# A nanobody against bacterial RuvA

The binder covers a patch of β-strands and neighbouring loops on the bacterial DNA replication and repair protein RuvA. The patch combines an exposed strand edge with aliphatic and aromatic side chains, bordered by arginine and glutamine. The binder is a nanobody (VHH) of 123 residues.

Target sequence, possibly a single domain: MLNIRAPHVWIVRVQGESMRDAGIYDGGVLIVDRSITARTGQIVLAYVDNQPLVKRLAKAPDDRWLLESAHPDYKTITPDQYGSIDVFGVVTWDLTKHVR

Starting nanobody: QVQLVESGGGLAKPGGSLRLSCVATGTISSINDAGWYRQAPGKDRELVAEITADGSTQYADSVKGRFTISRDDAKNAVYLQMSDLKSEDTAVYYCNIILVERSPNVDMFNDYWGQGTRVTVSS

Folding the sequences together gives this model.
């Protein structure tokens, strides 16, 4: 039996600081929508070699996906560094606490 | 695909008991939070009982002391033991389960609802 509740919307809690300069902090809560076609410049949840990561989506010169961090200490993941990539969904909301 | 399989509803007499079951299948994700909601005809859906990841429970005042929520993480199951049933407990009961897939970089949560199971309490 298919679950008729809209499974295309996911809640995701992030660990780490790799997207800090995009306003996404350790323990941050994101809304991820699987119904949106991902485009360059959007923040996505992607499986890279079967590991889920939150990164900014970009394109390499050969049209393969790059995954950019928003933190100076975290490198862009380039096509020569992954065996597989599956964009799971697009981050639409960031539910950041207002106590900063 | 994730499916919630509900069972245990039906007809009871006042003072009777029923045990509702809700099992999440088609996933390796774990129950993070779960609860039971009910909706009587013409009424809004209301929380009956909830159980969190740490095992803490909360109950609607109307059922406190009569209903007990529990979980079995090995079976990915949530239960509602209903005792001392009253006519005002008549409703469709819905299981709600928040599943979590944990990983080093993200935890992913999704919210699932059962199709509902009818409970009728009548003399």

Numbering is sequential along each chain and follows no antibody scheme. All structures here are modelled, so every effect on binding is a prediction and not a measurement.

At the outset, the binder's CDR3 loop runs along the target strand, pairing backbones with target Ile11, Arg13 and Gln15. Each step alters the current lead, initially the starting nanobody, and is compared with it. Substitutions are always in the binder, and lie in CDR3 unless noted.

## Step 1: V106L, D107T, Y112F

Binder Val106 packs against target Val12, Val14, Leu45 and Pro52. Asp107 pairs backbones and forms a salt bridge with Arg13, both residues hydrogen-bond to Gln15, and Tyr112 grazes Trp10. In silico, these substitutions should lower affinity sharply.

The model finds no reliable placement for the variant. Crowding at 106 or the lost charge at 107 could contribute, but the effects cannot be separated.

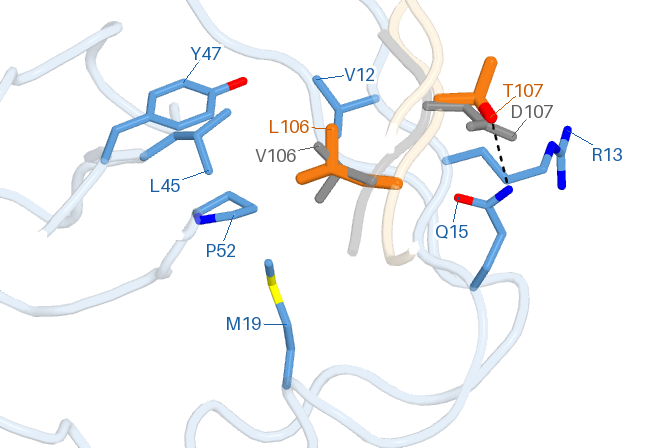
V106L and D107T near target Val12, Arg13, Gln15 and Leu45, with old side chains gray, new ones orange and target residues blue. Only one of the repeated predictions is pictured each time, with dashes for its possible hydrogen bonds; the text follows the consensus of the predictions, so the two can differ.

## Step 2: V106D, M108E, N110Y

Binder Val106 occupies its nonpolar site, Met108 lies against target Trp10, Leu45, Tyr47 and Phe88, and Asn110 touches Trp10. The predicted consequence of these substitutions is greatly weakened binding.

No convincing complex emerges. A likely cause is that two carboxylates would have to shed water to sit on a hydrophobic surface, though Tyr110 may contribute.

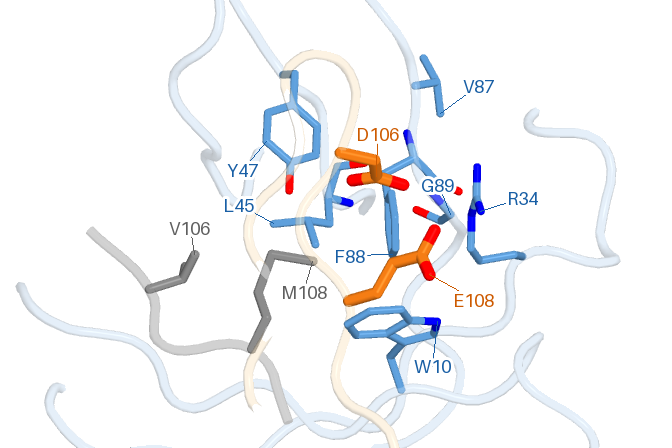
M108E and V106D, overlaid on the earlier design's pose, with target Trp10, Leu45, Tyr47 and Phe88.

## Step 3: N110I

Binder Asn110 rests on target Trp10. Assuming the binder acquires N110I, the complex is expected to be less stable.

Isoleucine still touches Trp10, and binder Val106 gains contact with target Leu53. The contacts do not explain the decline, but extra hydrophobicity alone appears insufficient here.

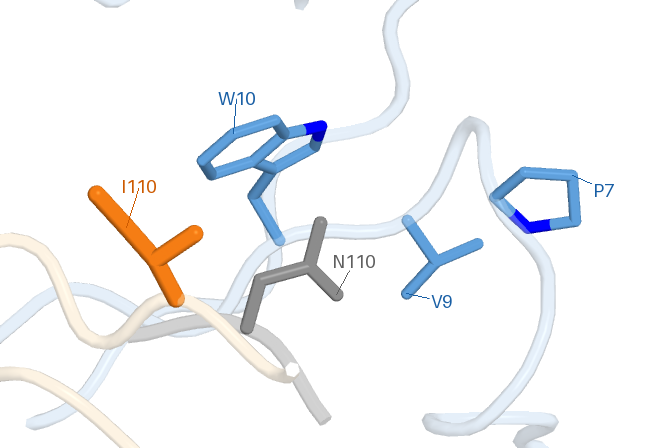
N110I beside target Pro7, Val9 and Trp10.

## Step 4: P104S, N105V, N110W

Binder Pro104 brushes target Gln15 and Gln51. Asn105 pairs backbones with Gln15 and packs on Leu53, while Asn110 meets Trp10. In silico, the three substitutions should greatly reduce affinity.

The binding mode becomes uncertain. Removing proline may loosen the loop, or the new valine or tryptophan may fit poorly.

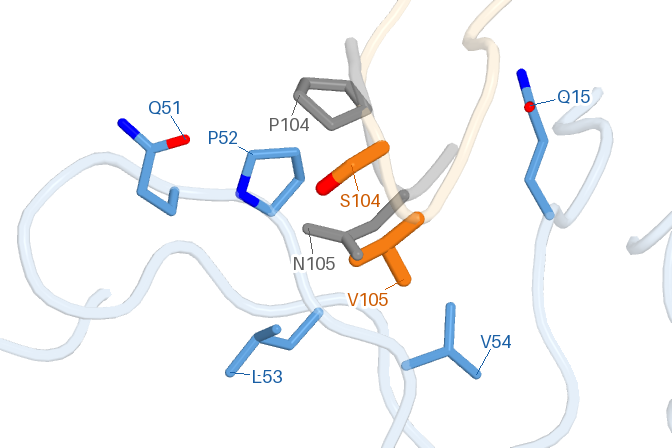
N105V and P104S near target Gln15, Gln51, Pro52 and Leu53.

## Step 5: V106M, N110D, Y112I

Binder Val106 sits among target Val12, Val14, Leu45 and Pro52. Asn110 touches Trp10, as does Tyr112, faintly. The modelled consequence is weakened binding.

Met106 reaches target Met19 but loses Val14 and the backbone hydrogen bond to Gln15. Asp110 stays on Trp10, while Ile112 has no consistent partner. Small shifts at binder Asn105 and Met108 accompany these changes, and no single cause stands out.

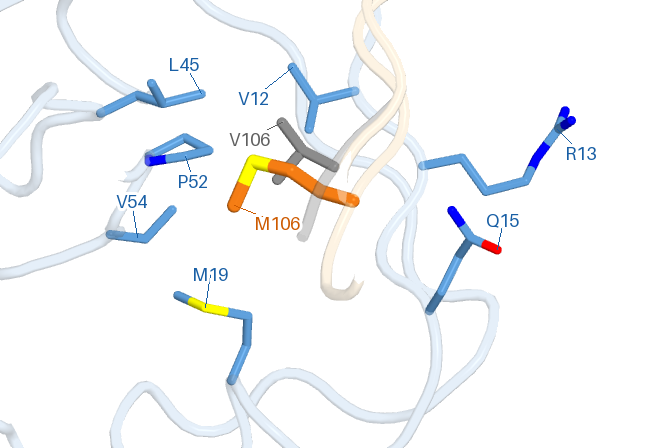
V106M among target Val12, Met19, Leu45 and Pro52.

## Step 6: S103H, N105E, N110L

Binder Ser103 lies on target Pro52, Asn105 engages Gln15 and Leu53, and Asn110 contacts Trp10. With these substitutions, the complex is predicted to be about as stable as before.

All three replacements keep those contacts, which may explain the tolerance; the Gln15 pairing uses backbone atoms that glutamate also supplies. The starting design remains the current lead.

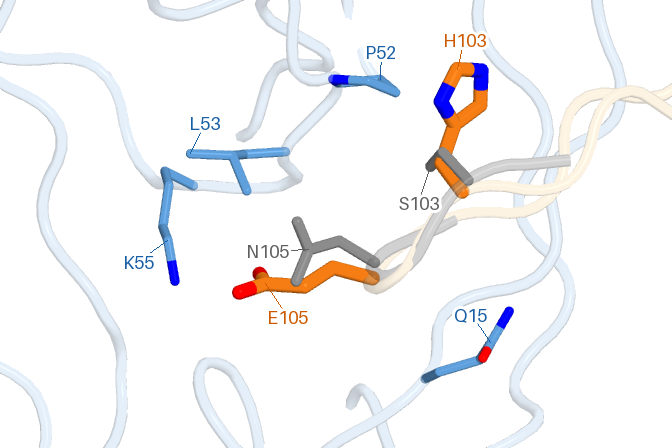
N105E and S103H near target Gln15, Pro52, Leu53 and Lys55.

## Step 7: N110H

Binder Asn110 has only its packing against target Trp10. In silico, N110H should raise affinity.

Histidine keeps that contact, packs on target Pro7, and hydrogen-bonds to the backbone of Pro7 and Val9. Binder Asn105 and Met108 also gain contacts with target Pro52. A compact ring with polar nitrogens seems to suit this site, offering both packing and hydrogen bonds where isoleucine offers only packing. This variant becomes the current lead.

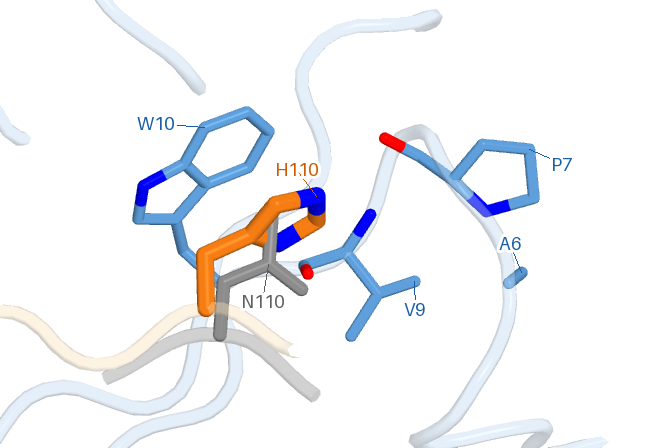
N110H beside target Ala6, Pro7, Val9 and Trp10.

## Step 8: D107N, F109L, D111N

Binder Asp107 pairs backbones with target Arg13 and hydrogen-bonds to Gln15. Phe109 pairs with Ile11 and packs on Ile11 and Arg13, while Asp111 forms a salt bridge with Arg5. The expected consequence is much weaker binding.

Both backbone pairings survive, but Asn107 loses Gln15, Leu109 loses Arg13, and Asn111 makes just a hydrogen bond to Arg5. Removing two negative charges near arginines, along with an aromatic ring, plausibly adds up.

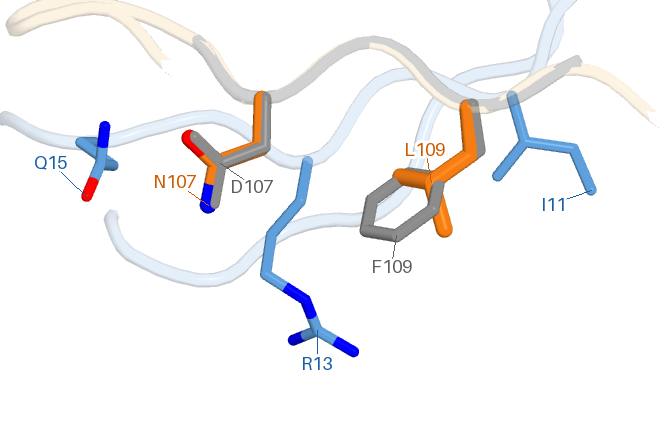
D107N and F109L against target Ile11, Arg13 and Gln15.

## Step 9: E101W, N105Y, D107E

Binder Glu101 hydrogen-bonds to target Tyr47. Asn105 contacts Gln15, Pro52 and Leu53, and Asp107 engages Arg13 and Gln15. Assuming the binder acquires these substitutions, the modelled complex is more stable.

Trp101 packs on target Trp10, Tyr105 spans Gln51 and Leu53, and Glu107 forms a salt bridge with Arg13. Several hydrogen bonds and binder Asp111's salt bridge to Arg5 disappear. Broader aromatic packing may outweigh those losses, though no substitution is tested alone. All three enter the current lead.

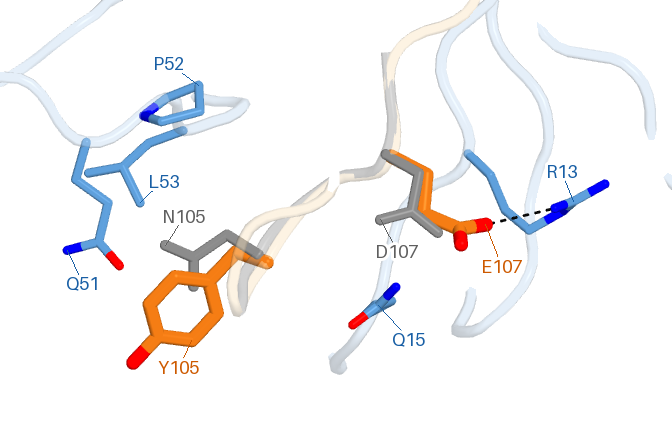
N105Y and D107E near target Arg13, Gln15, Gln51 and Leu53.

## Step 10: D33N, S103N, V106P

Binder Asp33, in CDR1, touches target Met1. Ser103 rests on Pro52, and Val106 on Val12, Leu45 and Pro52. In silico, this combination should lower affinity severely.

The model cannot settle on a bound arrangement. Proline is a plausible culprit because it restricts the backbone between two residues that pair with the target, but it is not isolated.

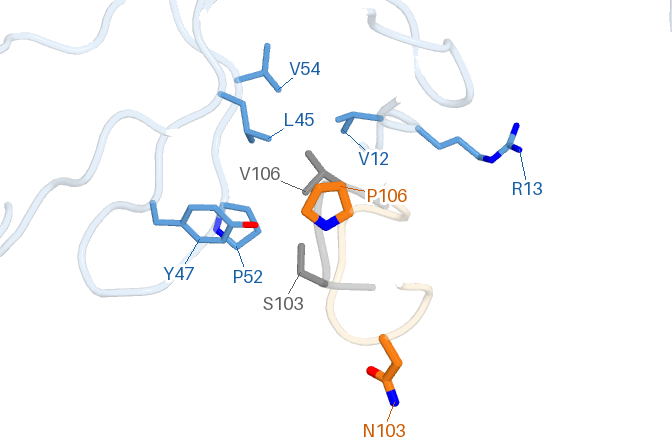
V106P and S103N near target Val12, Leu45 and Pro52.

## Step 11: I98M, E107D, F109Y

Binder Ile98 packs on target Leu2, Glu107 forms its salt bridge with Arg13, and Phe109 covers Ile11 and Arg13. The computed consequence is essentially preserved binding.

Met98 only skims Ile11, Asp107 trades the salt bridge for a hydrogen bond to Gln15, and Tyr109 packs on Ile11 alone. Binder Asp111 regains its salt bridge with target Arg5, so gains may offset losses. The current lead stays.

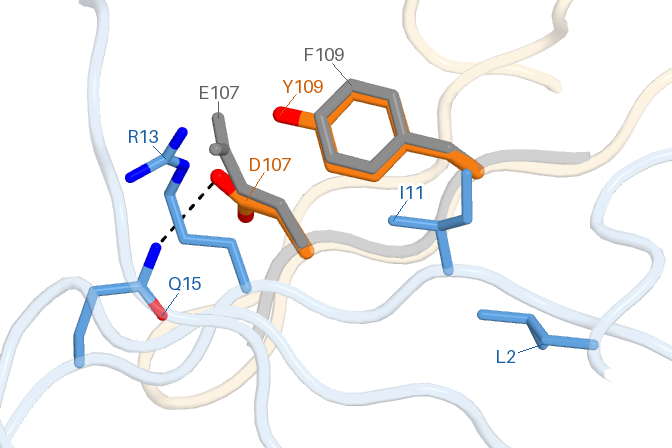
E107D and F109Y with target Leu2, Ile11, Arg13 and Gln15.

## Step 12: D111F

Binder Asp111 makes only glancing contact with target Ile4 and Arg5. With D111F, the predicted stability of the complex is about unchanged.

Phenylalanine packs on both residues, perhaps making up for the lost attraction to the arginine. The substitution is not adopted at this step.

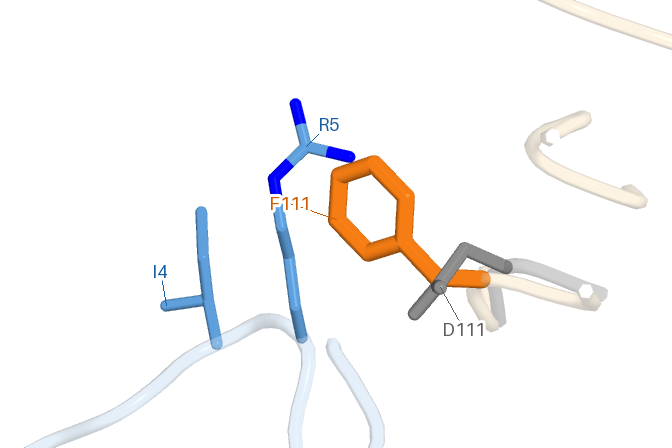
D111F beside target Ile4 and Arg5.

## Step 13: D33Q, E50S, D111S

Binder Asp33 touches target Met1, which Glu50 in CDR2 also grazes. Asp111 lies lightly against Ile4 and Arg5. In silico, these substitutions should lower affinity.

Gln33 and Ser50 make no lasting contact, while Ser111 packs on Arg5. Binder His110 gains a hydrogen bond to target Trp10, but the loss of three acidic groups or of the Met1 contacts may matter more.

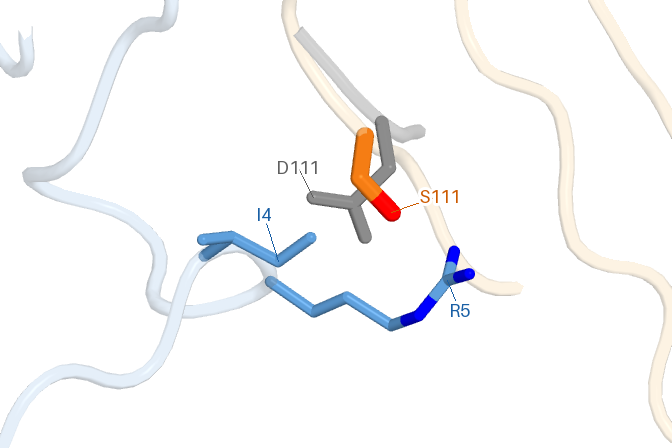
D111S beside target Ile4 and Arg5.

## Step 14: D33L, S103Y, F109I

Binder Asp33 contacts target Met1, Ser103 contacts Pro52, and Phe109 lies over Ile11 and Arg13. The predicted consequence is weakened binding.

Leu33 loses Met1, Tyr103 keeps Pro52, and Ile109 keeps only Ile11. Binder Tyr105 and Val106 also lose target Gln51 and Leu45 respectively, suggesting a poorer fit along the loop.

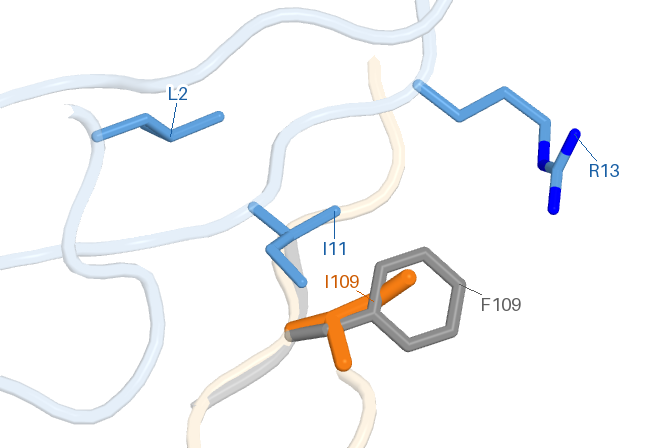
F109I with target Leu2, Ile11 and Arg13.

## Step 15: F109Y

Binder Phe109 pairs backbones with target Ile11 and packs on Ile11 and Arg13. Assuming the binder acquires F109Y, the complex is expected to be roughly as stable as before.

Tyrosine retains both Ile11 interactions. Its Arg13 packing and binder Glu107's salt bridge vanish, so neither appears essential. The current lead is unchanged.

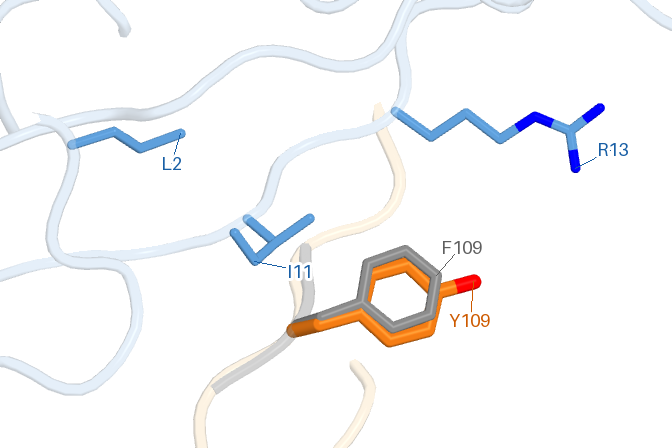
F109Y with target Leu2, Ile11 and Arg13.

## Step 16: Y112L

Binder Tyr112 only just reaches target Trp10. In silico, Y112L should reduce affinity.

Leucine has no persistent target contact, although binder His110 gains a hydrogen bond to Trp10. So small a loss hardly explains the result; tyrosine may help support the loop's shape.

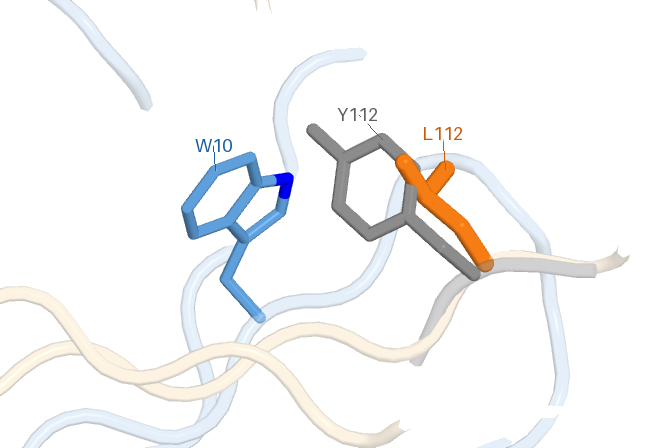
Y112L near target Trp10.

## Step 17: I98M, F109Y, D111F

Binder Ile98 touches target Leu2, Phe109 covers Ile11 and Arg13, and Asp111 brushes Ile4 and Arg5. The modelled consequence is strengthened binding.

Met98 grazes Ile11, Tyr109 keeps the Ile11 pairing and packing, and Phe111 packs on Ile4 and Arg5. Binder Glu107 and His110 add hydrogen bonds to target Gln15 and Trp10 respectively. F109Y and D111F are each neutral alone and I98M is never isolated, so the gain may depend on the combination. All three are kept.

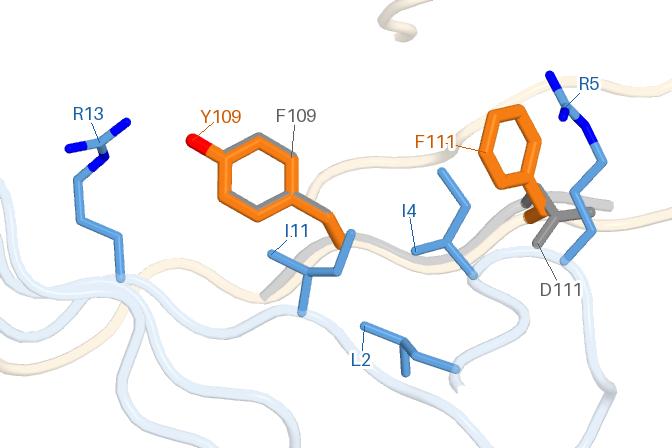
F109Y and D111F with target Ile4, Arg5, Ile11 and Arg13.

## The resulting design

The step 17 variant is the best overall, carrying I98M, E101W, N105Y, D107E, F109Y, N110H and D111F. Its interface is modelled with confidence, and its predicted binding is far stronger than that of the starting nanobody.

Final sequence: QVQLVESGGGLAKPGGSLRLSCVATGTISSINDAGWYRQAPGKDRELVAEITADGSTQYADSVKGRFTISRDDAKNAVYLQMSDLKSEDTAVYYCNIMLVWRSPYVEMYHFYWGQGTRVTVSS

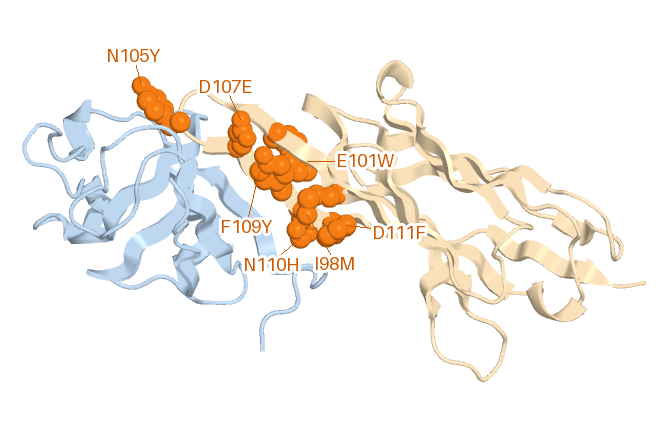
The whole final complex, with the target pale blue, the binder pale orange and side chains that differ from the start as orange spheres.

## What this target wants from a binder

The predictions favor a CDR3 whose residues 105, 107 and 109 pair backbones with target Gln15, Arg13 and Ile11. Between them, binder Val106 and Met108 cover the hydrophobic surface around target Leu45. Histidine at 110 has the clearest individual support, combining packing with hydrogen bonds to the target backbone.

The models also favor an acidic residue at binder position 107 and aromatic rings at 101, 105, 109 and 111, though this evidence comes from combinations. Tyr112 is worth retaining despite its slight contact.

Choices to avoid include isoleucine at 110 and leucine at 112, each predicted to weaken binding alone. Every variant that replaces binder Val106, Met108 or Asp33 also fares worse, always alongside other substitutions. Charges on the hydrophobic surface, proline within the paired stretch and removal of several acidic groups at once look especially risky.